The target was Ribonuclease 3-like from Nicotiana, or possibly one domain of it.

Target sequence: MMYVLQWPPTYCTINRCKPGAMERFSVHGLWPADVRGKSLNNCPGPLTDEDKKVDTMLNMDKTLEADLGVIWPNLEDGGINRNFWKYQWEKHGLCSIQSLSLMDYFKAAVTVHHNMIAINNKKNLLGYLIDANTRPSNVTVKKIRDINNAFHKLVGNNNDIYISCTMNSNHILLHEIYLCMDATLKQFVSCPPSSNARGCIQGSNCLTKNRNFGQSFILEELRLLIIKYRINKRN

Starting minibinder sequence: DARADRDARAVLDFSPEDKRIARPILREMIRGNRRQTRRVRRALRRARRDGDADDDVEAFYAGYLRTLANNLRTKRRMLRNAAR

In silico complex, binder last:
Amino acid sequence: MMYVLQWPPTYCTINRCKPGAMERFSVHGLWPADVRGKSLNNCPGPLTDEDKKVDTMLNMDKTLEADLGVIWPNLEDGGINRNFWKYQWEKHGLCSIQSLSLMDYFKAAVTVHHNMIAINNKKNLLGYLIDANTRPSNVTVKKIRDINNAFHKLVGNNNDIYISCTMNSNHILLHEIYLCMDATLKQFVSCPPSSNARGCIQGSNCLTKNRNFGQSFILEELRLLIIKYRINKRN
Amino acid sequence: DARADRDARAVLDFSPEDKRIARPILREMIRGNRRQTRRVRRALRRARRDGDADDDVEAFYAGYLRTLANNLRTKRRMLRNAAR
Repeated sequence: MMYVLQWPPTYCTINRCKPGAMERFSVHGLWPADVRGKSLNNCPGPLTDEDKKVDTMLNMDKTLEADLGVIWPNLEDGGINRNFWKYQWEKHGLCSIQSLSLMDYFKAAVTVHHNMIAINNKKNLLGYLIDANTRPSNVTVKKIRDINNAFHKLVGNNNDIYISCTMNSNHILLHEIYLCMDATLKQFVSCPPSSNARGCIQGSNCLTKNRNFGQSFILEELRLLIIKYRINKRN
Repeated sequence: DARADRDARAVLDFSPEDKRIARPILREMIRGNRRQTRRVRRALRRARRDGDADDDVEAFYAGYLRTLANNLRTKRRMLRNAAR
């Protein structure tokens, strides 16, 4: 099982997001994987009415829905959380149905997130980077090795993680962090050997960015600031 | 590039009031772009001084400075178009 975290400031450089990009990791997905670390997807299962099953589950457990909304939000502008979770269940979660029910899958995502924070007294998952002096920066490049080492306190010094980067214009940006776990989400395990961090150059560096510095969204930012000015002036 | 040209031209179609509002906003965006360029240059000088500037780090900062220069050019074009 891969516990997949995304970095919203990077995600929101390549996708249109709700205002106020979060400077904290959020869940992208919980992905069953084979022994080589390849994610499983589109597995056969009881595929009728999965959308309704997710809705029924969340209608019956509003605390779970609220907790998922904090850790696993849909970041996209106009995006709906339930639609994001339905997609993740149908594409990935069904591949774990033999080990985790629908309810256990989503409850485990919340429990693992809470435990990762609590076990080392962090406020949130960004605390691992802060405490290792690898805090995201719009100016200071971070070595992929240093980001990987920041999570050794969580996953164990002998366990590797995956780090995903994306290229935006001429920059390599930290995009996602993959934490490998056993099939029941109880223990961290080493991610299977890979040639390097996904989409990152070996020994490479990455930059985290907010929307203001690296993007083809200059016109959109200008339009939003004009709207903000008009609202303030009206008062 | 073609996207930057389209974005700068879009400012010509702003209302006269939106153009007037946009000018001081664009001036601040230009100042912010220049501040970030200086910060990035200082970070590169620190990396070189501290022995952390291998070929990949140098290439990364060169790309970042190039992006900031392109963005500054686009913002300046938008400001000129907001003055028309």

All structures and binding changes described here were predicted by computation, not measured.

The first variant combined L26N and M29F in the binder's second helix, and it scored below the starting design, which remained the baseline. L26 had rested against target L222, and M29 against target E221. The variant could not be placed reliably on the target. A polar asparagine beside leucine or a bulky new ring could have been responsible.

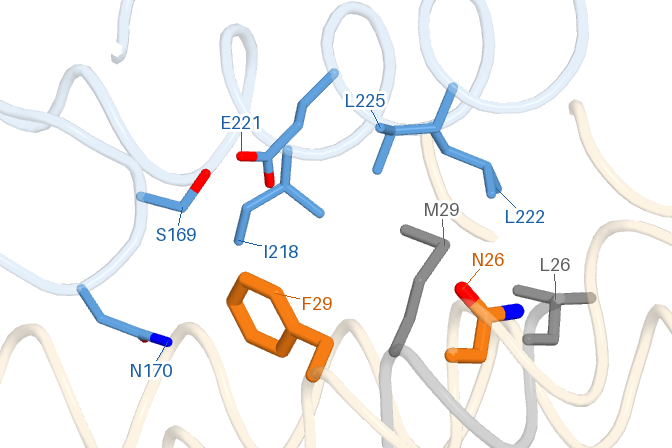
M29F and L26N near target E221, L222 and L225, with old side chains in gray, new ones in orange and target residues in blue. Each close-up shows one of several predicted models, with close polar atoms joined by dashes; some don't hold up in repeat predictions, and the text doesn't count them.

R66V, in the third helix, left predicted affinity about level and was not kept. The arginine had only grazed target N170 and the valine made no lasting contact, so this position seemed to contribute little.

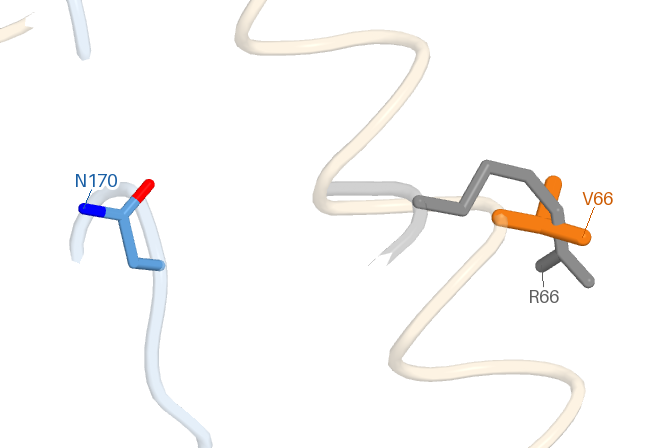
R66V beside target N170.

With R3Y in the first helix and A22L in the second, predicted affinity fell. R3 had brushed target S216, while A22 had sat against target L222. No dependable pose emerged. Leucine may have been too large for the alanine's space, though its effect was not separated from the tyrosine's.

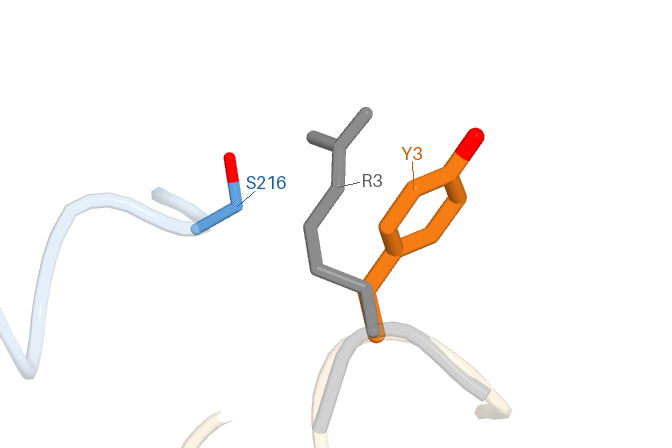
R3Y near target S216, with the variant laid onto the earlier design's pose.

T67Q and N71W, both in the third helix, scored about the same as the baseline and were set aside. The tryptophan kept the asparagine's contact with target I218 and also reached M167, S169 and N170, while binder A43 met target V139. Position 67 lost its faint contacts with target H171 and G214. The wider footprint brought no net predicted benefit.

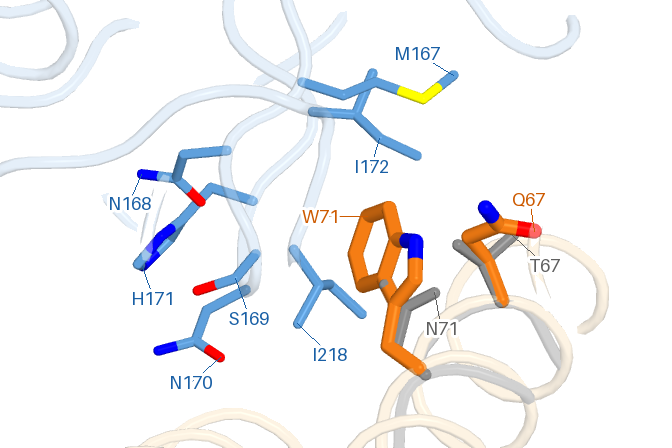
N71W and T67Q near target M167, N170 and I218, with the old binder laid onto the new pose.

The modelled interaction was essentially unchanged by V57L and F60Y in the third helix, so the baseline stood. F60 had lain against target V141, H171 and L207, whereas the tyrosine only skimmed C165, T166 and G199. Position 57 lost a marginal contact with target N205. The contacts did not explain why the lost packing cost so little.

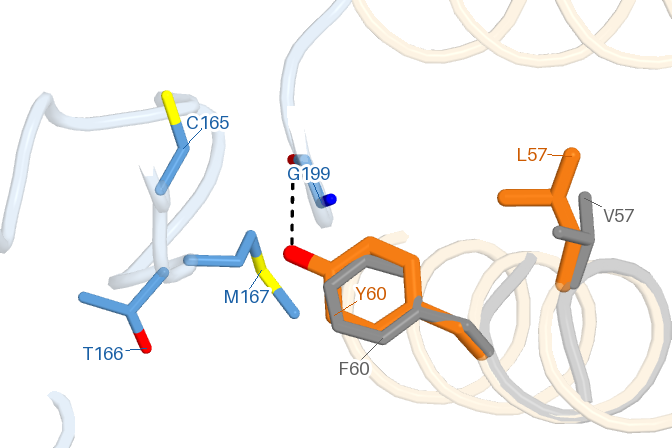
F60Y and V57L near target C165, T166 and G199, with the old binder laid onto the new pose.

With K75M in the third helix, predicted affinity rose, and this variant became the baseline. Lysine had leaned on target I218, and methionine touched both I218 and N170. An uncharged side chain probably suited the neighboring isoleucine better. The pose also shifted: binder D7 and N33 gained hydrogen bonds to target S216 and N170, respectively, binder M29 reached target L222, and binder T74 left target I218.

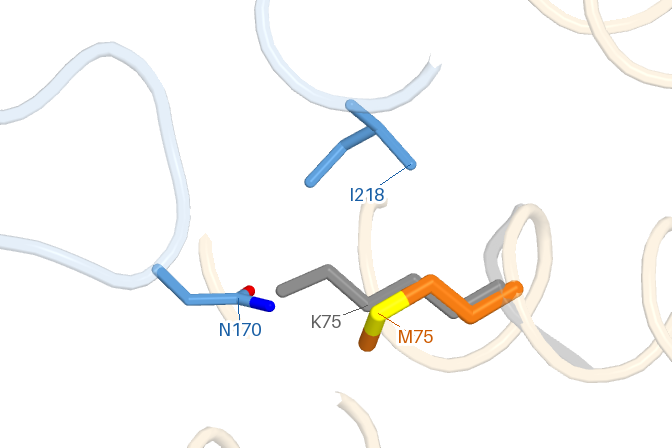
K75M beside target N170 and I218, with the old binder laid onto the new pose.

Q36R, in the second helix, made the modelled interaction weaker. The glutamine had formed a hydrogen bond to the backbone of target N170, and the arginine lay against target I172 instead. Binder L68 and N71 also lost their packing and hydrogen bond, respectively, with N170, and binder D7 lost its bond to target S216, although binder T74 regained target I218. The longer, charged side chain apparently disturbed the network around N170.

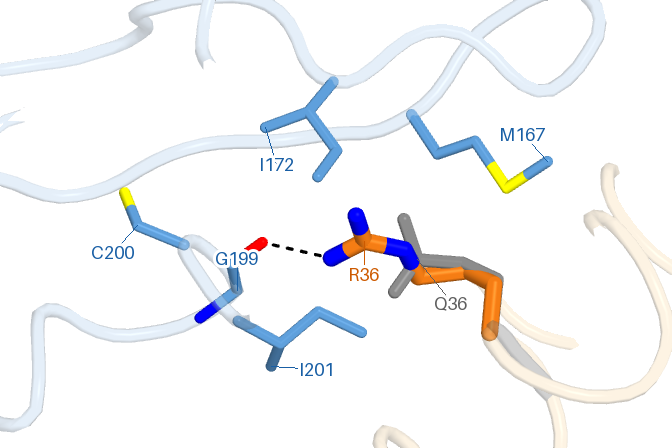
Q36R near target M167, I172 and I201, with the old binder laid onto the new pose.

The pair D7E and Y61F, in the first and third helices, scored above the baseline and was carried forward. Aspartate had hydrogen-bonded to target S216 and touched L219. The longer glutamate touched both and bonded to the target backbone at F217, I218 and L219, at the start of a helix, where free amide groups typically welcome a carboxylate. Position 61 met target I201 with or without its hydroxyl. Either mutation could have supplied the gain.

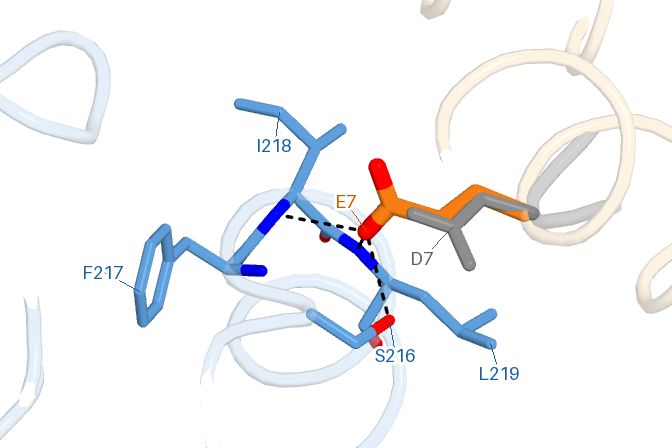
D7E beside target S216, F217, I218 and L219.

Predicted affinity fell with F14V and D52L, one in each connecting loop of the binder. F14 had covered target L219, L222, R223 and I226, but valine held none of them, and binder E7 lost its backbone hydrogen bonds. Position 52 stayed against target S195. Losing the large ring was the likelier cause, and new contacts from binder Q36 and Y64 to target S204 and I172 did not compensate.

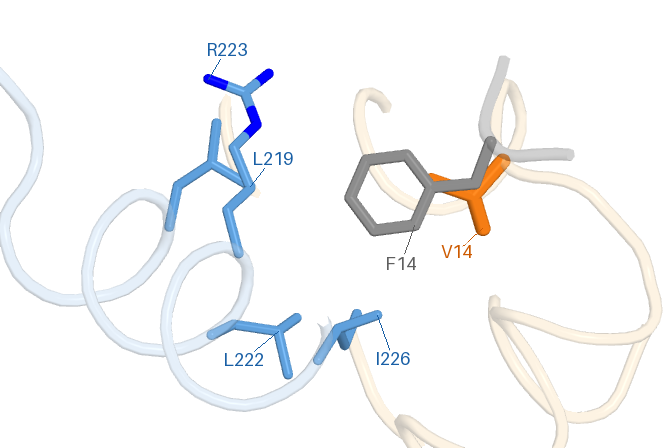
F14V facing target L219, L222, R223 and I226.

The modelled interaction got stronger with F60K and A82L in the third helix, and both joined the baseline. F60 had by now been resting on target R198 and G199. Lysine kept G199 and added a hydrogen bond to the backbone of target C165, which a phenyl ring cannot offer. Position 82 had no stable contact either way, making F60K the more plausible, though unproven, contributor. Binder A22 gained target I226, and binder Q36 gained target I172 and S204, while contacts from binder E7, T67 and M75 to target F217, N168 and N170, respectively, lapsed.

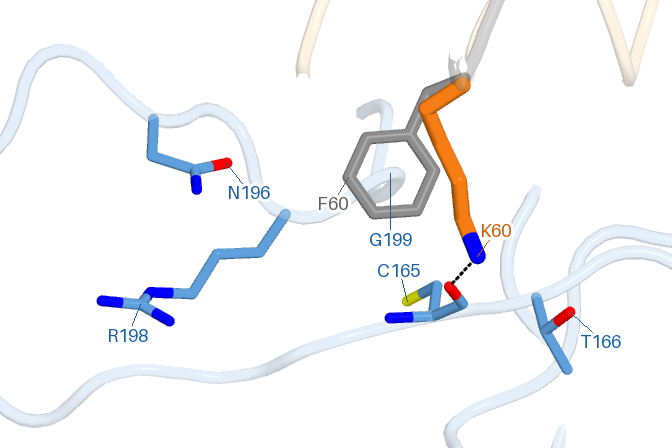
F60K near target C165, R198 and G199.

R46E, in the second helix, scored level with the baseline and was not adopted. Neither side chain engaged the target, which probably explained why reversing the charge mattered so little.

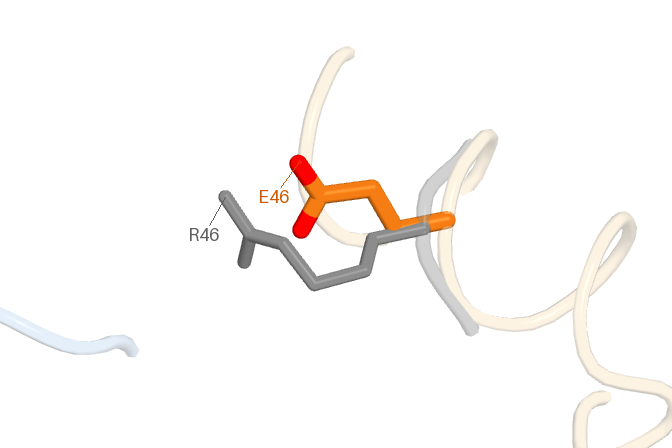
R46E, with no target residue close enough to be drawn.

With L68E in the third helix, predicted affinity fell sharply. Leucine had nestled against target M167 and N170, while glutamate hardly reached M167. Binder N33 and Q36 also lost their hydrogen bonds to N170. A charge in this packed spot likely unsettled the whole patch, despite a new salt bridge between binder D54 and target R198.

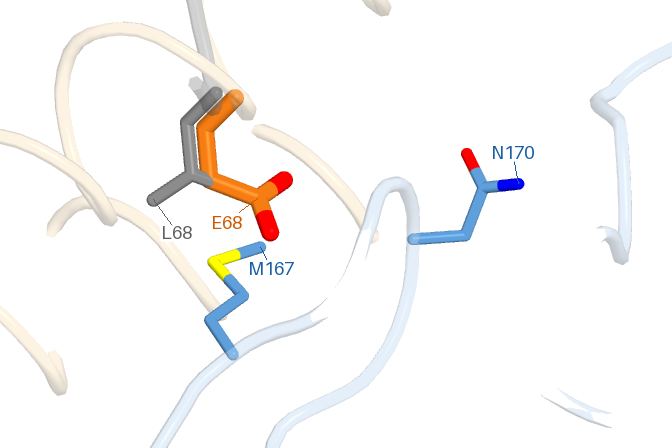
L68E beside target M167 and N170.

A22P, in the second helix, scored far below the baseline. Alanine had fitted against target L222 and I226, and the variant had no trustworthy pose. Proline lacks the amide hydrogen that a helix relies on, so it may have distorted this stretch of the binding surface.

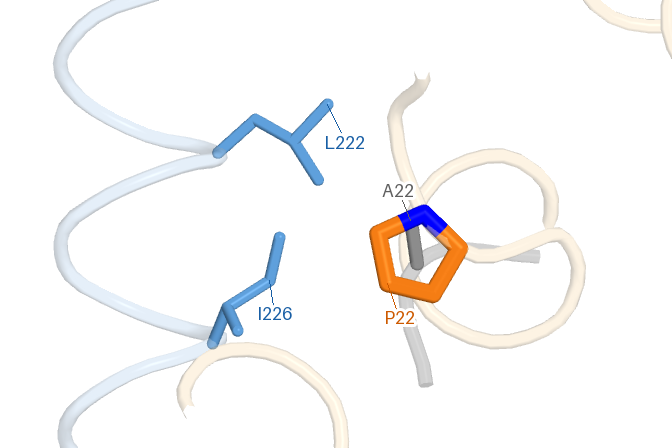
A22P near target L222 and I226, with the variant laid onto the earlier design's pose.

Predicted affinity held steady when E7D restored the original residue in the first helix, and the baseline kept glutamate. Aspartate preserved the hydrogen bond to target S216 and touched L219 instead of bonding to its backbone. The extra reach seemed dispensable here, suggesting that the earlier gain owed something to Y61F or depended on backbone bonds that had since lapsed.

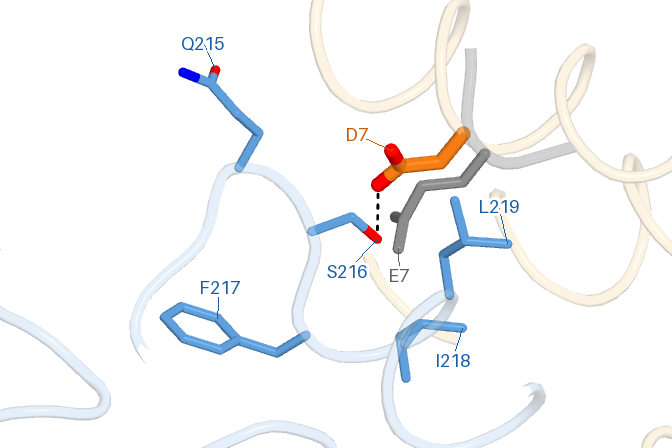
E7D near target S216 and L219.

Together, V11F in the first helix and D56H in the third made the modelled interaction weaker. Valine had lightly touched target L219 and L222. Phenylalanine pressed against L222, and binder A22 lost target I226. Position 56 had no steady contact before or after. The ring may have crowded its neighbors, although an effect of D56H could not be excluded.

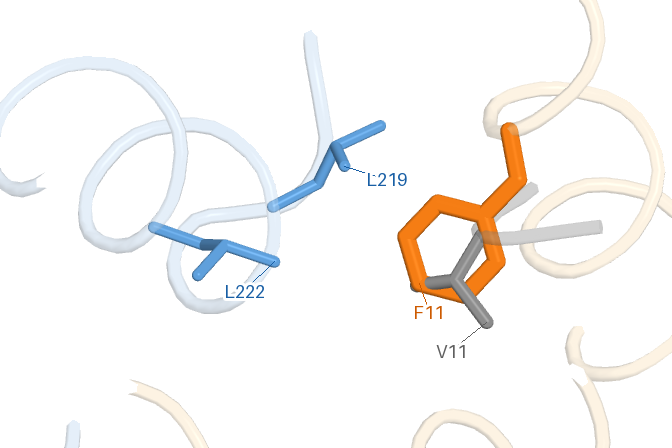
V11F beside target L219 and L222.

E17D and M29L, both in the second helix, scored on a par with the baseline and were not retained. The shorter acid maintained the salt bridge to target R230. Leucine kept only target L225 of the methionine's partners, giving up E221 and L222, so a shorter hydrophobic side chain appeared adequate.

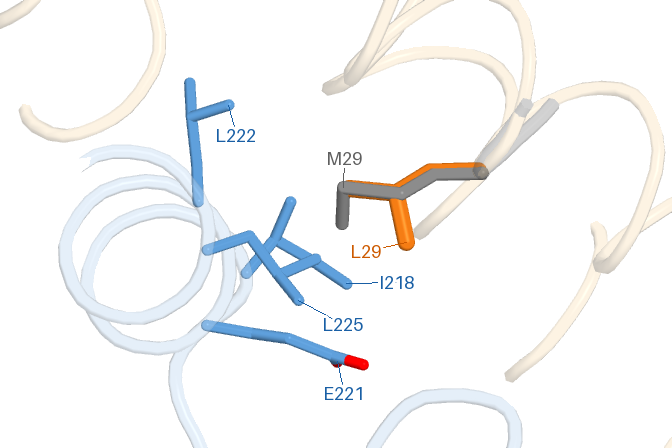
M29L near target E221, L222 and L225.

Predicted affinity fell with L26G and Q36M in the second helix. Methionine stayed against target I172 but could not reproduce the glutamine's hydrogen bonds to target S204 and the N170 backbone. L26 no longer had a steady target contact, and glycine only brushed target L222. The lost bonds, a helix loosened by glycine, or both could have accounted for the decline.

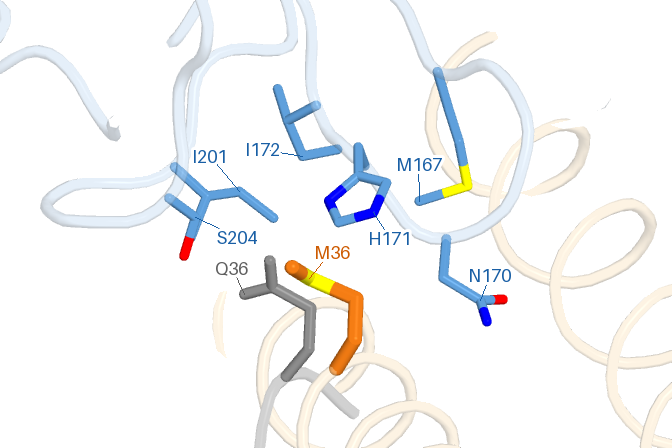
Q36M near target N170, I172 and S204.

E17P and D56A, in the second and third helices, left the modelled interaction much as it was, and the baseline stood. Proline removed the salt bridge to target R230, binder A22 lost target I226, and position 56 remained unengaged. The bridge may have been expendable because binder D18 also paired with R230. Proline was perhaps tolerated because it lay near the start of the helix.

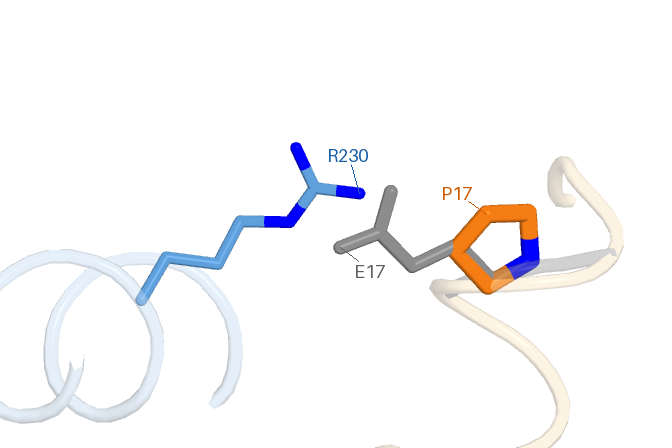
E17P beside target R230.

The best design carried D7E, F60K, Y61F, K75M and A82L. Its predicted affinity was far above that of the starting design, and its interface was modelled with confidence.

Best design sequence: DARADREARAVLDFSPEDKRIARPILREMIRGNRRQTRRVRRALRRARRDGDADDDVEAKFAGYLRTLANNLRTMRRMLRNLAR

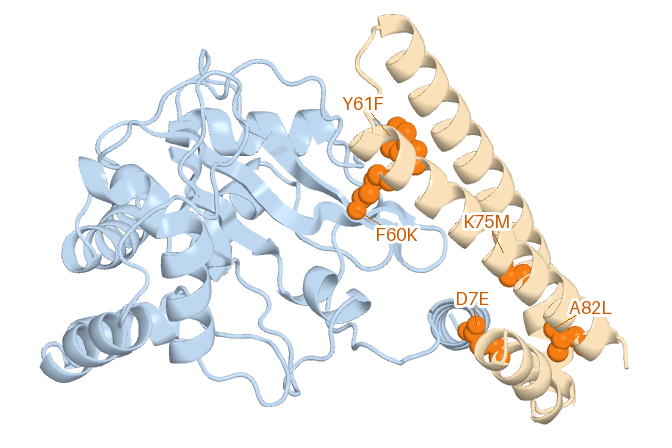
The whole final complex, with the target in pale blue, the binder in pale orange and side chains that differ from the start as orange spheres.

The predictions favored a binder that covered two neighboring surfaces. Along the target helix bearing I218, L219, L222, L225 and I226, they favored hydrophobic binder side chains: a large ring at 14, a small alanine at 22, methionine or leucine at 29, and methionine over lysine at 75, accompanied by A10, I21, I25 and M78. At the ends of that helix, either acid served at binder position 7 beside target S216, and binder D18 paired with target R230.

On the target's strands and loops around C165 to I172 and G199 to S204, the predictions favored packing combined with hydrogen bonds. Binder F61, Y64 and especially L68 supplied the packing, while N33, Q36, K60, Y64 and N71 supplied the bonds, many to the target backbone. Binder positions 17, 46 and 66 tolerated the changes tried. The clearest things to avoid were an acid at 68, proline at 22 and arginine at 36. Paired mutations also cautioned, less firmly, against shrinking F14, adding bulk at 11 or 22, removing the amide at 36, and replacing L26 with asparagine or glycine.